The starting design was a 90-residue helical minibinder that could not be placed with confidence on its target, a DUF2732 domain-containing protein from Enterobacterales. All structures and binding effects described here were computed, and experiments would be needed to confirm them.

Target sequence: MKSFPDPIFTPVAENIKANREDERKTLLDGFAYRLRTISHKALRQKMTPTEIYHLLNGEAERIENEAGELNHV

Starting binder sequence: GPAEALRAALARLEAIEDAVSDFVNSDEDDLEVNLFESGRVFGAVDDFVLSLGADPLVSSDTKLRIFDRHGRARISFLKALIRKVKKAMQ

Predicted complex (target, then binder):
Amino acid sequence: MKSFPDPIFTPVAENIKANREDERKTLLDGFAYRLRTISHKALRQKMTPTEIYHLLNGEAERIENEAGELNHV
Amino acid sequence: GPAEALRAALARLEAIEDAVSDFVNSDEDDLEVNLFESGRVFGAVDDFVLSLGADPLVSSDTKLRIFDRHGRARISFLKALIRKVKKAMQ
Repeated sequence: MKSFPDPIFTPVAENIKANREDERKTLLDGFAYRLRTISHKALRQKMTPTEIYHLLNGEAERIENEAGELNHV
Repeated sequence: GPAEALRAALARLEAIEDAVSDFVNSDEDDLEVNLFESGRVFGAVDDFVLSLGADPLVSSDTKLRIFDRHGRARISFLKALIRKVKKAMQ
């Protein structure tokens, strides 16, 4: 009696979707947390525009590298 | 049900995209105002991601498409904020 091609395919497909979902959520959570932290610090501590510019450029580089990784498949 | 959950998620995504577009197209030059508004938009983004990720009525496939669309938009928003900060350096 043949037994099991469907169960094998289903768990693999489900794991791939769950892993991609977790990856996206983790990147978005990190992005939101870091940028809220920068905005709050900048306002509370009256950071100079130059200091804010350097922090934000660092975030832009991180996000662009993450976007490149997501597109790499 | 699931159709209502999808419509609600898409409406929230559209509201966030509208807020991003308003920020990008704003001619506001006050750095503190721009930082405050960016914090509000980032807060809405965080709440949306948490709410959508926890919603059992939205399919995993739909969540992935919304997360991808939203993730790419964040880069545009950040670049707009950087431009506004750079203008304040002058």

Replacing Val85 with Met, on the binder's third helix, was predicted to be damaging. Neither version had a reliable placement on the target, so no contacts could explain why the longer, more flexible side chain fared worse. The starting design remained the running best.

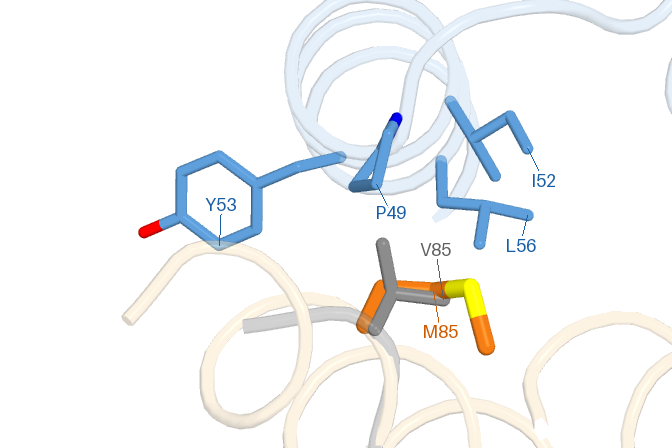
Val85 to Met, with the old side chain in gray, the new one in orange, and target Pro49, Ile52, Tyr53 and Leu56 in blue. These views use one predicted model apiece and draw its polar contacts as dashes; the discussion ignores those that don't recur across predictions.

Arg74 to Glu, also on helix 3, was predicted to be tolerated. Reversing the charge left the binder's position as uncertain as before, and the replacement was not kept.

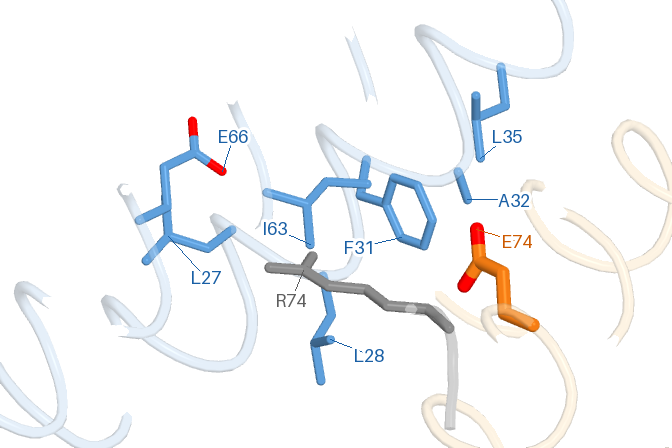
Arg74 to Glu, with target residues including Phe31, Ile63 and Glu66.

His70 to Leu, on the same helix, brought a predicted gain. The binder now took up a defined position, with Leu70 against target Leu28. A nonpolar side chain probably suited that leucine better than the polar histidine ring had. This design became the running best.

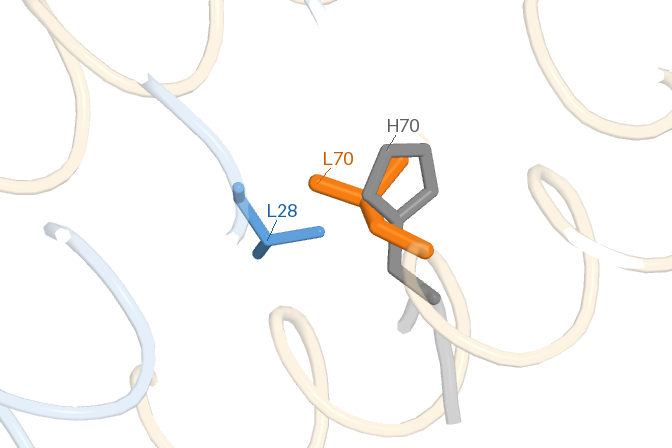
His70 to Leu, with target Leu28.

On that background, Val85 to Ala gave a predicted loss. The valine had nestled among target Pro49, Ile52, Tyr53 and Leu56, whereas the alanine design had no dependable placement. Since Met had also fared worse, this hydrophobic patch seemed to favor a side chain of about valine's size and shape.

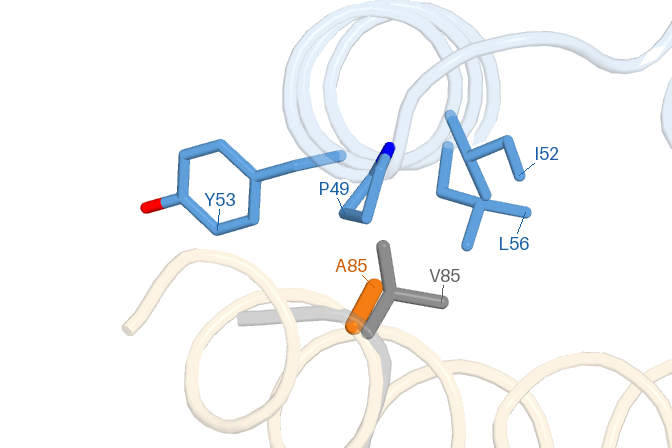
Val85 to Ala, with target Pro49, Ile52, Tyr53 and Leu56.

Ser38 to Arg, on binder helix 2, was predicted to be severely damaging. The serine had formed a hydrogen bond with target Ser39, and with arginine the complex was no longer well defined. A long, charged side chain probably could not fit where the small hydroxyl had sat.

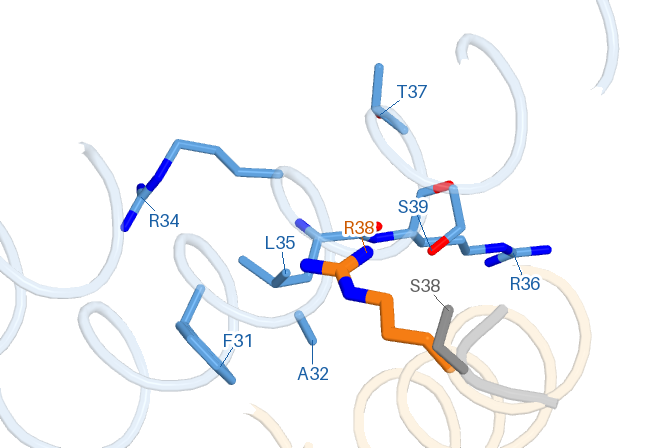
Ser38 to Arg, overlaid on the earlier design's pose, with target residues including Leu35, Arg36 and Ser39.

Phe36 to Arg, on helix 2, produced a large predicted gain and joined Leu70 in the running best. Both side chains only grazed target Leu43, so the contacts did not explain the improvement. One possibility was that a polar residue suited this peripheral position better than a poorly buried aromatic ring.

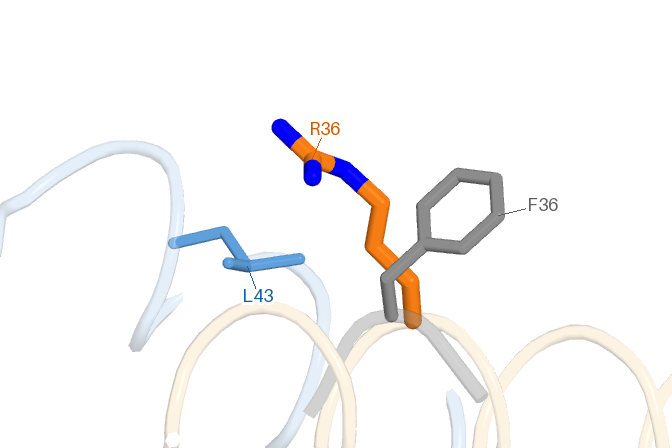
Phe36 to Arg, with target Leu43.

Phe67 to Met, on helix 3, led to a large predicted loss. The ring had lain against target Glu21, Arg24, Lys25 and Leu28, and methionine kept all but Glu21. Elsewhere, binder Leu70 lost target Leu28 and binder Phe42 lost target Phe31 and Ala32, although binder Arg74 and Leu78 gained contacts. A broad, rigid ring may have supported the surrounding packing in a way that a flexible chain could not.

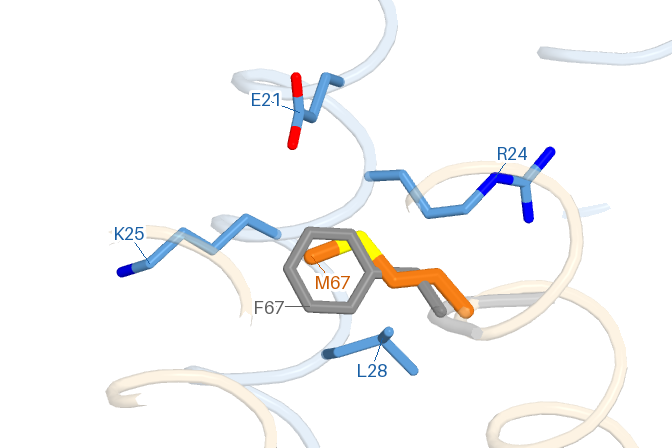
Phe67 to Met, with target Glu21, Arg24, Lys25 and Leu28.

Near the end of helix 3, Ala88 to Trp was predicted to be highly damaging. The alanine's methyl group had rested on target Pro49, and the tryptophan design could not be positioned reliably. The indole was probably too bulky for so close an approach.

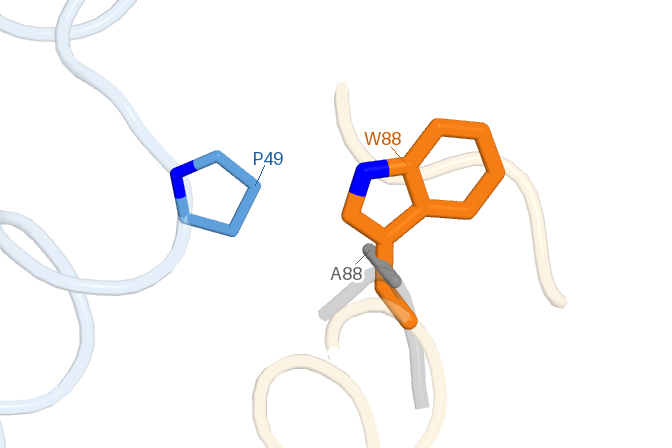
Ala88 to Trp, with target Pro49.

Met89 to Trp, at the binder's C-terminus, also gave a large predicted loss. Tryptophan retained methionine's contacts with target Pro49, Thr50 and Tyr53 and added a hydrogen bond to Thr50. However, binder Leu31 and Ala88 came away from target Pro49, and binder Val85 from target Leu56. The larger side chain appeared to fit at its neighbors' expense.

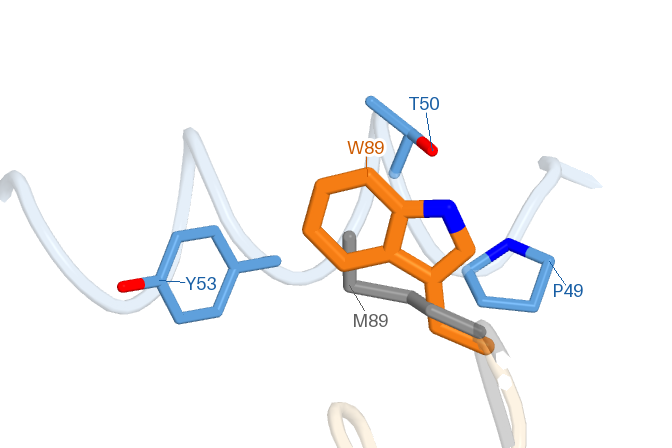
Met89 to Trp, with target Pro49, Thr50 and Tyr53.

Ser60 to Arg, at the other end of helix 3, was predicted to be strongly damaging. Serine's hydrogen bond to target Glu21 gave way to glancing contact with that residue and target Lys17. Arginine formed no salt bridge with the glutamate, and the nearby lysine may have repelled it.

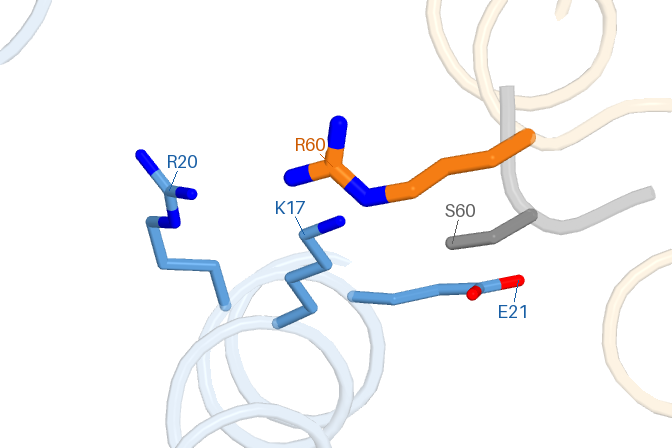
Ser60 to Arg, with target Lys17, Arg20 and Glu21.

Phe67 to Tyr was predicted to be tolerated, but was not carried forward. Like methionine, tyrosine touched target Arg24, Lys25 and Leu28 while losing Glu21. Their different outcomes suggested that the aromatic ring mattered more here than the contact with Glu21.

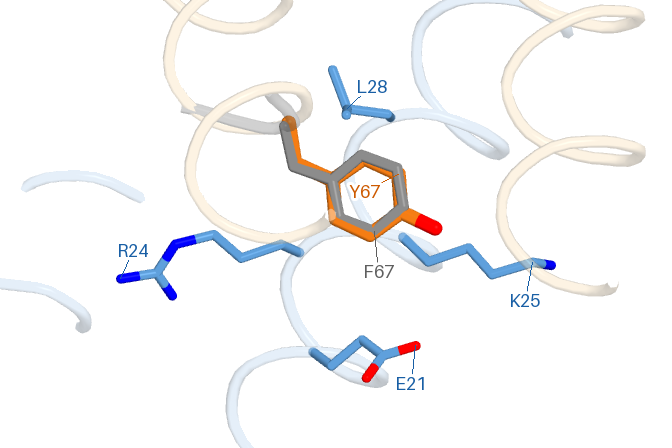
Phe67 to Tyr, with target Glu21, Arg24, Lys25 and Leu28.

Asp68 to Lys, on helix 3, resulted in a large predicted loss. Aspartate had formed a salt bridge with target Arg24, whereas lysine found no lasting partner, plausibly because it now faced a like charge. The bridge from binder Lys63 to target Glu21 and some helix 2 packing also disappeared. New contacts, including a bridge from binder Lys79 to target Glu64, did not compensate.

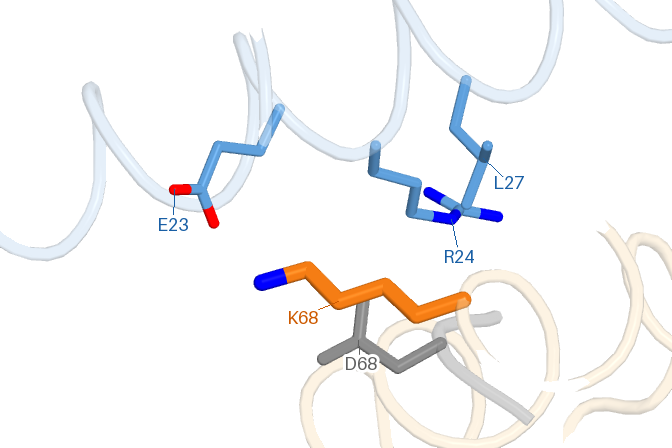
Asp68 to Lys, with target Glu23, Arg24 and Leu27.

Leu78 to Tyr, further along helix 3, was predicted to be very damaging. Leucine had sat among target Phe31, Leu56, Glu59 and Ala60, and with tyrosine the binder's placement became uncertain. This largely nonpolar site probably lacked room for a ring tipped with a hydroxyl.

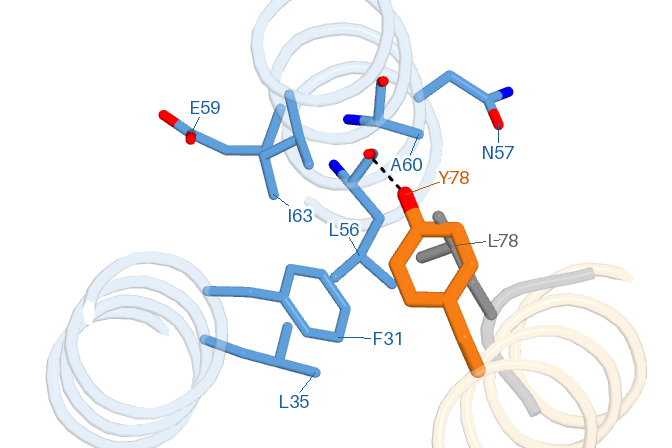
Leu78 to Tyr, with target residues including Phe31, Leu56, Glu59 and Ala60.

Asp46 to Gly, on helix 2, was predicted to be advantageous and was added to the running best. Aspartate had formed a salt bridge with target Arg36 but also lay close to the like charge of target Asp29. Glycine only brushed target Asp29 and Ala32. Binder Glu32 gained a bridge to target Lys46 and binder Val45 reached target Ala32, while binder Phe42 lost target Arg36. Relief of repulsion, together with the new contacts, may have outweighed both the lost bridge and glycine's usual cost in a helix.

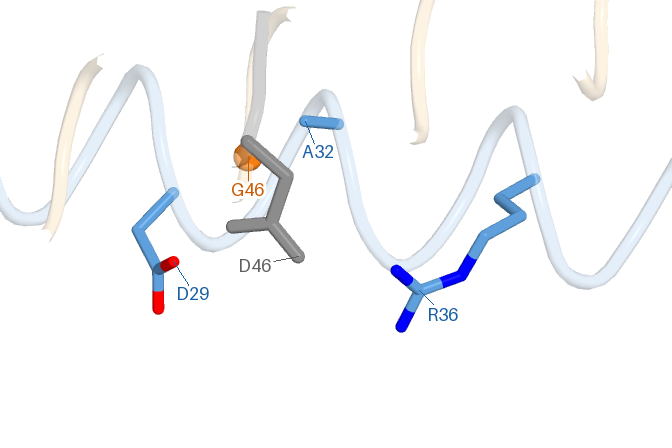
Asp46 to Gly, with target Asp29, Ala32 and Arg36.

Phe42 to Gln, on helix 2, made little predicted difference and was not adopted. Glutamine held on to target Ala32 and Leu35 but gave up Phe31, and binder Leu35 lost target Ile52. New packing, including that of binder Phe77 and Leu81 against target Leu35, may have offset these losses.

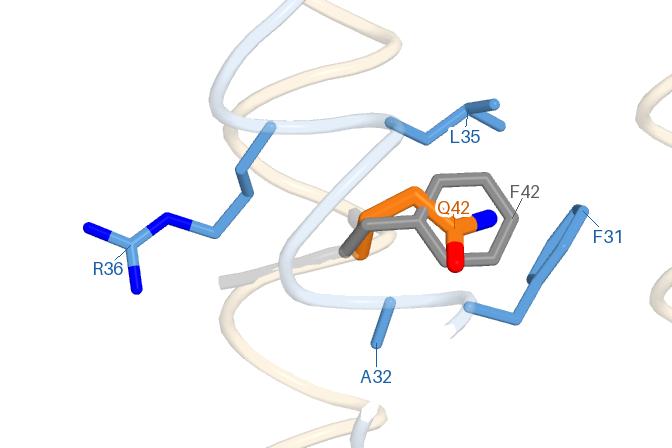
Phe42 to Gln, with target Phe31, Ala32, Leu35 and Arg36.

Gly53 to Ala, later in helix 2, was predicted to be tolerated. Glycine had scarcely reached target Glu21 and Lys25, whereas the added methyl group lay against Lys25, and binder Leu50 met target Asp29. The extra contact brought no clear benefit, so glycine stayed.

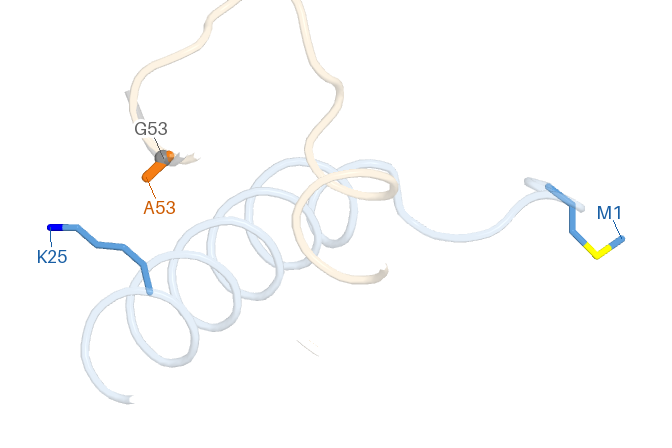
Gly53 to Ala, with target Met1 and Lys25.

Changing binder Arg36 to Gln was predicted to be neutral, and the running best kept arginine. Both residues leaned on target Leu43 in this background. This suggested that the earlier gain here owed more to exchanging phenylalanine for a polar side chain than to adding a positive charge.

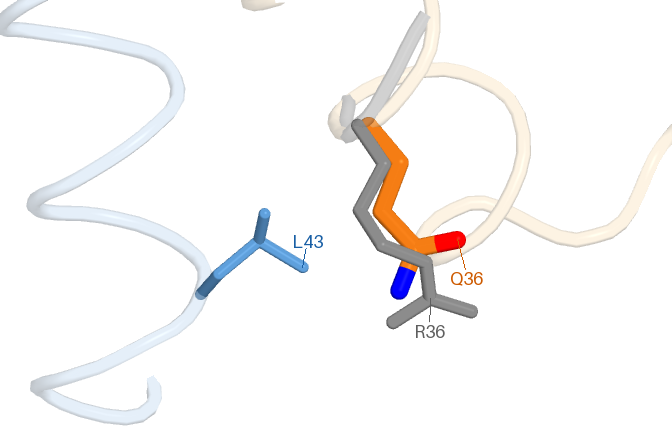
Binder Arg36 to Gln, with target Leu43.

Lys63 to Ala, on helix 3, caused a large predicted loss. Lysine had both packed against target Glu21 and formed a salt bridge with it, while alanine made no stable contact. The binder shifted, gaining some helix 2 contacts but losing the bridge to target Lys46 and the packing of its Phe42 on target Phe31 and Ala32. The lysine had probably helped hold the helices in register with the target.

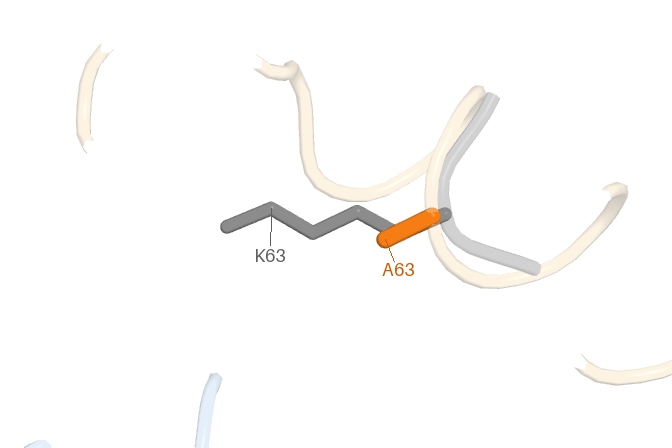
Lys63 to Ala, with the old binder overlaid on the new pose and no target residue near enough to be drawn.

The best design overall combined His70 to Leu, Phe36 to Arg and Asp46 to Gly. It showed a large predicted gain over the start and had a confidently modelled interface along helices 2 and 3.

Final binder sequence: GPAEALRAALARLEAIEDAVSDFVNSDEDDLEVNLRESGRVFGAVGDFVLSLGADPLVSSDTKLRIFDRLGRARISFLKALIRKVKKAMQ

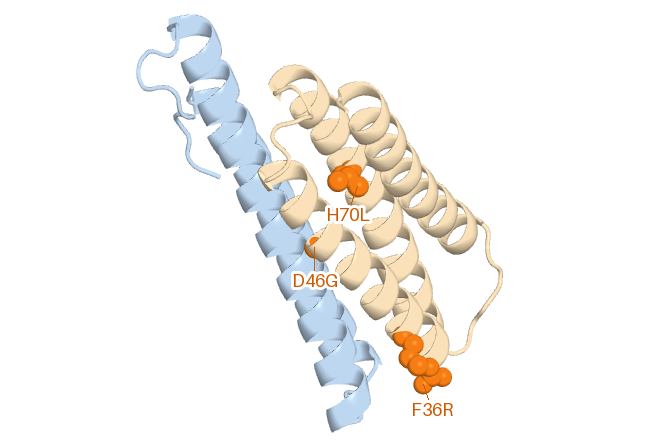
The final complex, with the target in pale blue, the binder in pale orange and the side chains that differ from the start as orange spheres.

Against this target, the predictions favored a closely fitted hydrophobic stripe along binder helix 3. It included an aromatic ring at position 67 and leucine at 70 against target Leu28, and leucine at 78 against target Phe31 and Leu56. Valine at 85, alanine at 88 and methionine at 89 completed it around target Pro49. Larger side chains at 78, 85, 88 and 89 were disfavored, as was a smaller one at 85.

At the target's charged patch, the predictions favored binder Ser60 and Lys63 as partners for target Glu21, and binder Asp68 for target Arg24. On binder helix 2, they favored a small hydrogen-bonding residue at 38 facing target Ser39, a polar residue at 36, and glycine over aspartate at 46 near target Asp29, with some latitude at 42 and 53. The main changes to avoid were adding bulk at snug sites, putting arginine in place of either hydrogen-bonded serine, and removing or reversing the charges paired with target Glu21 and Arg24.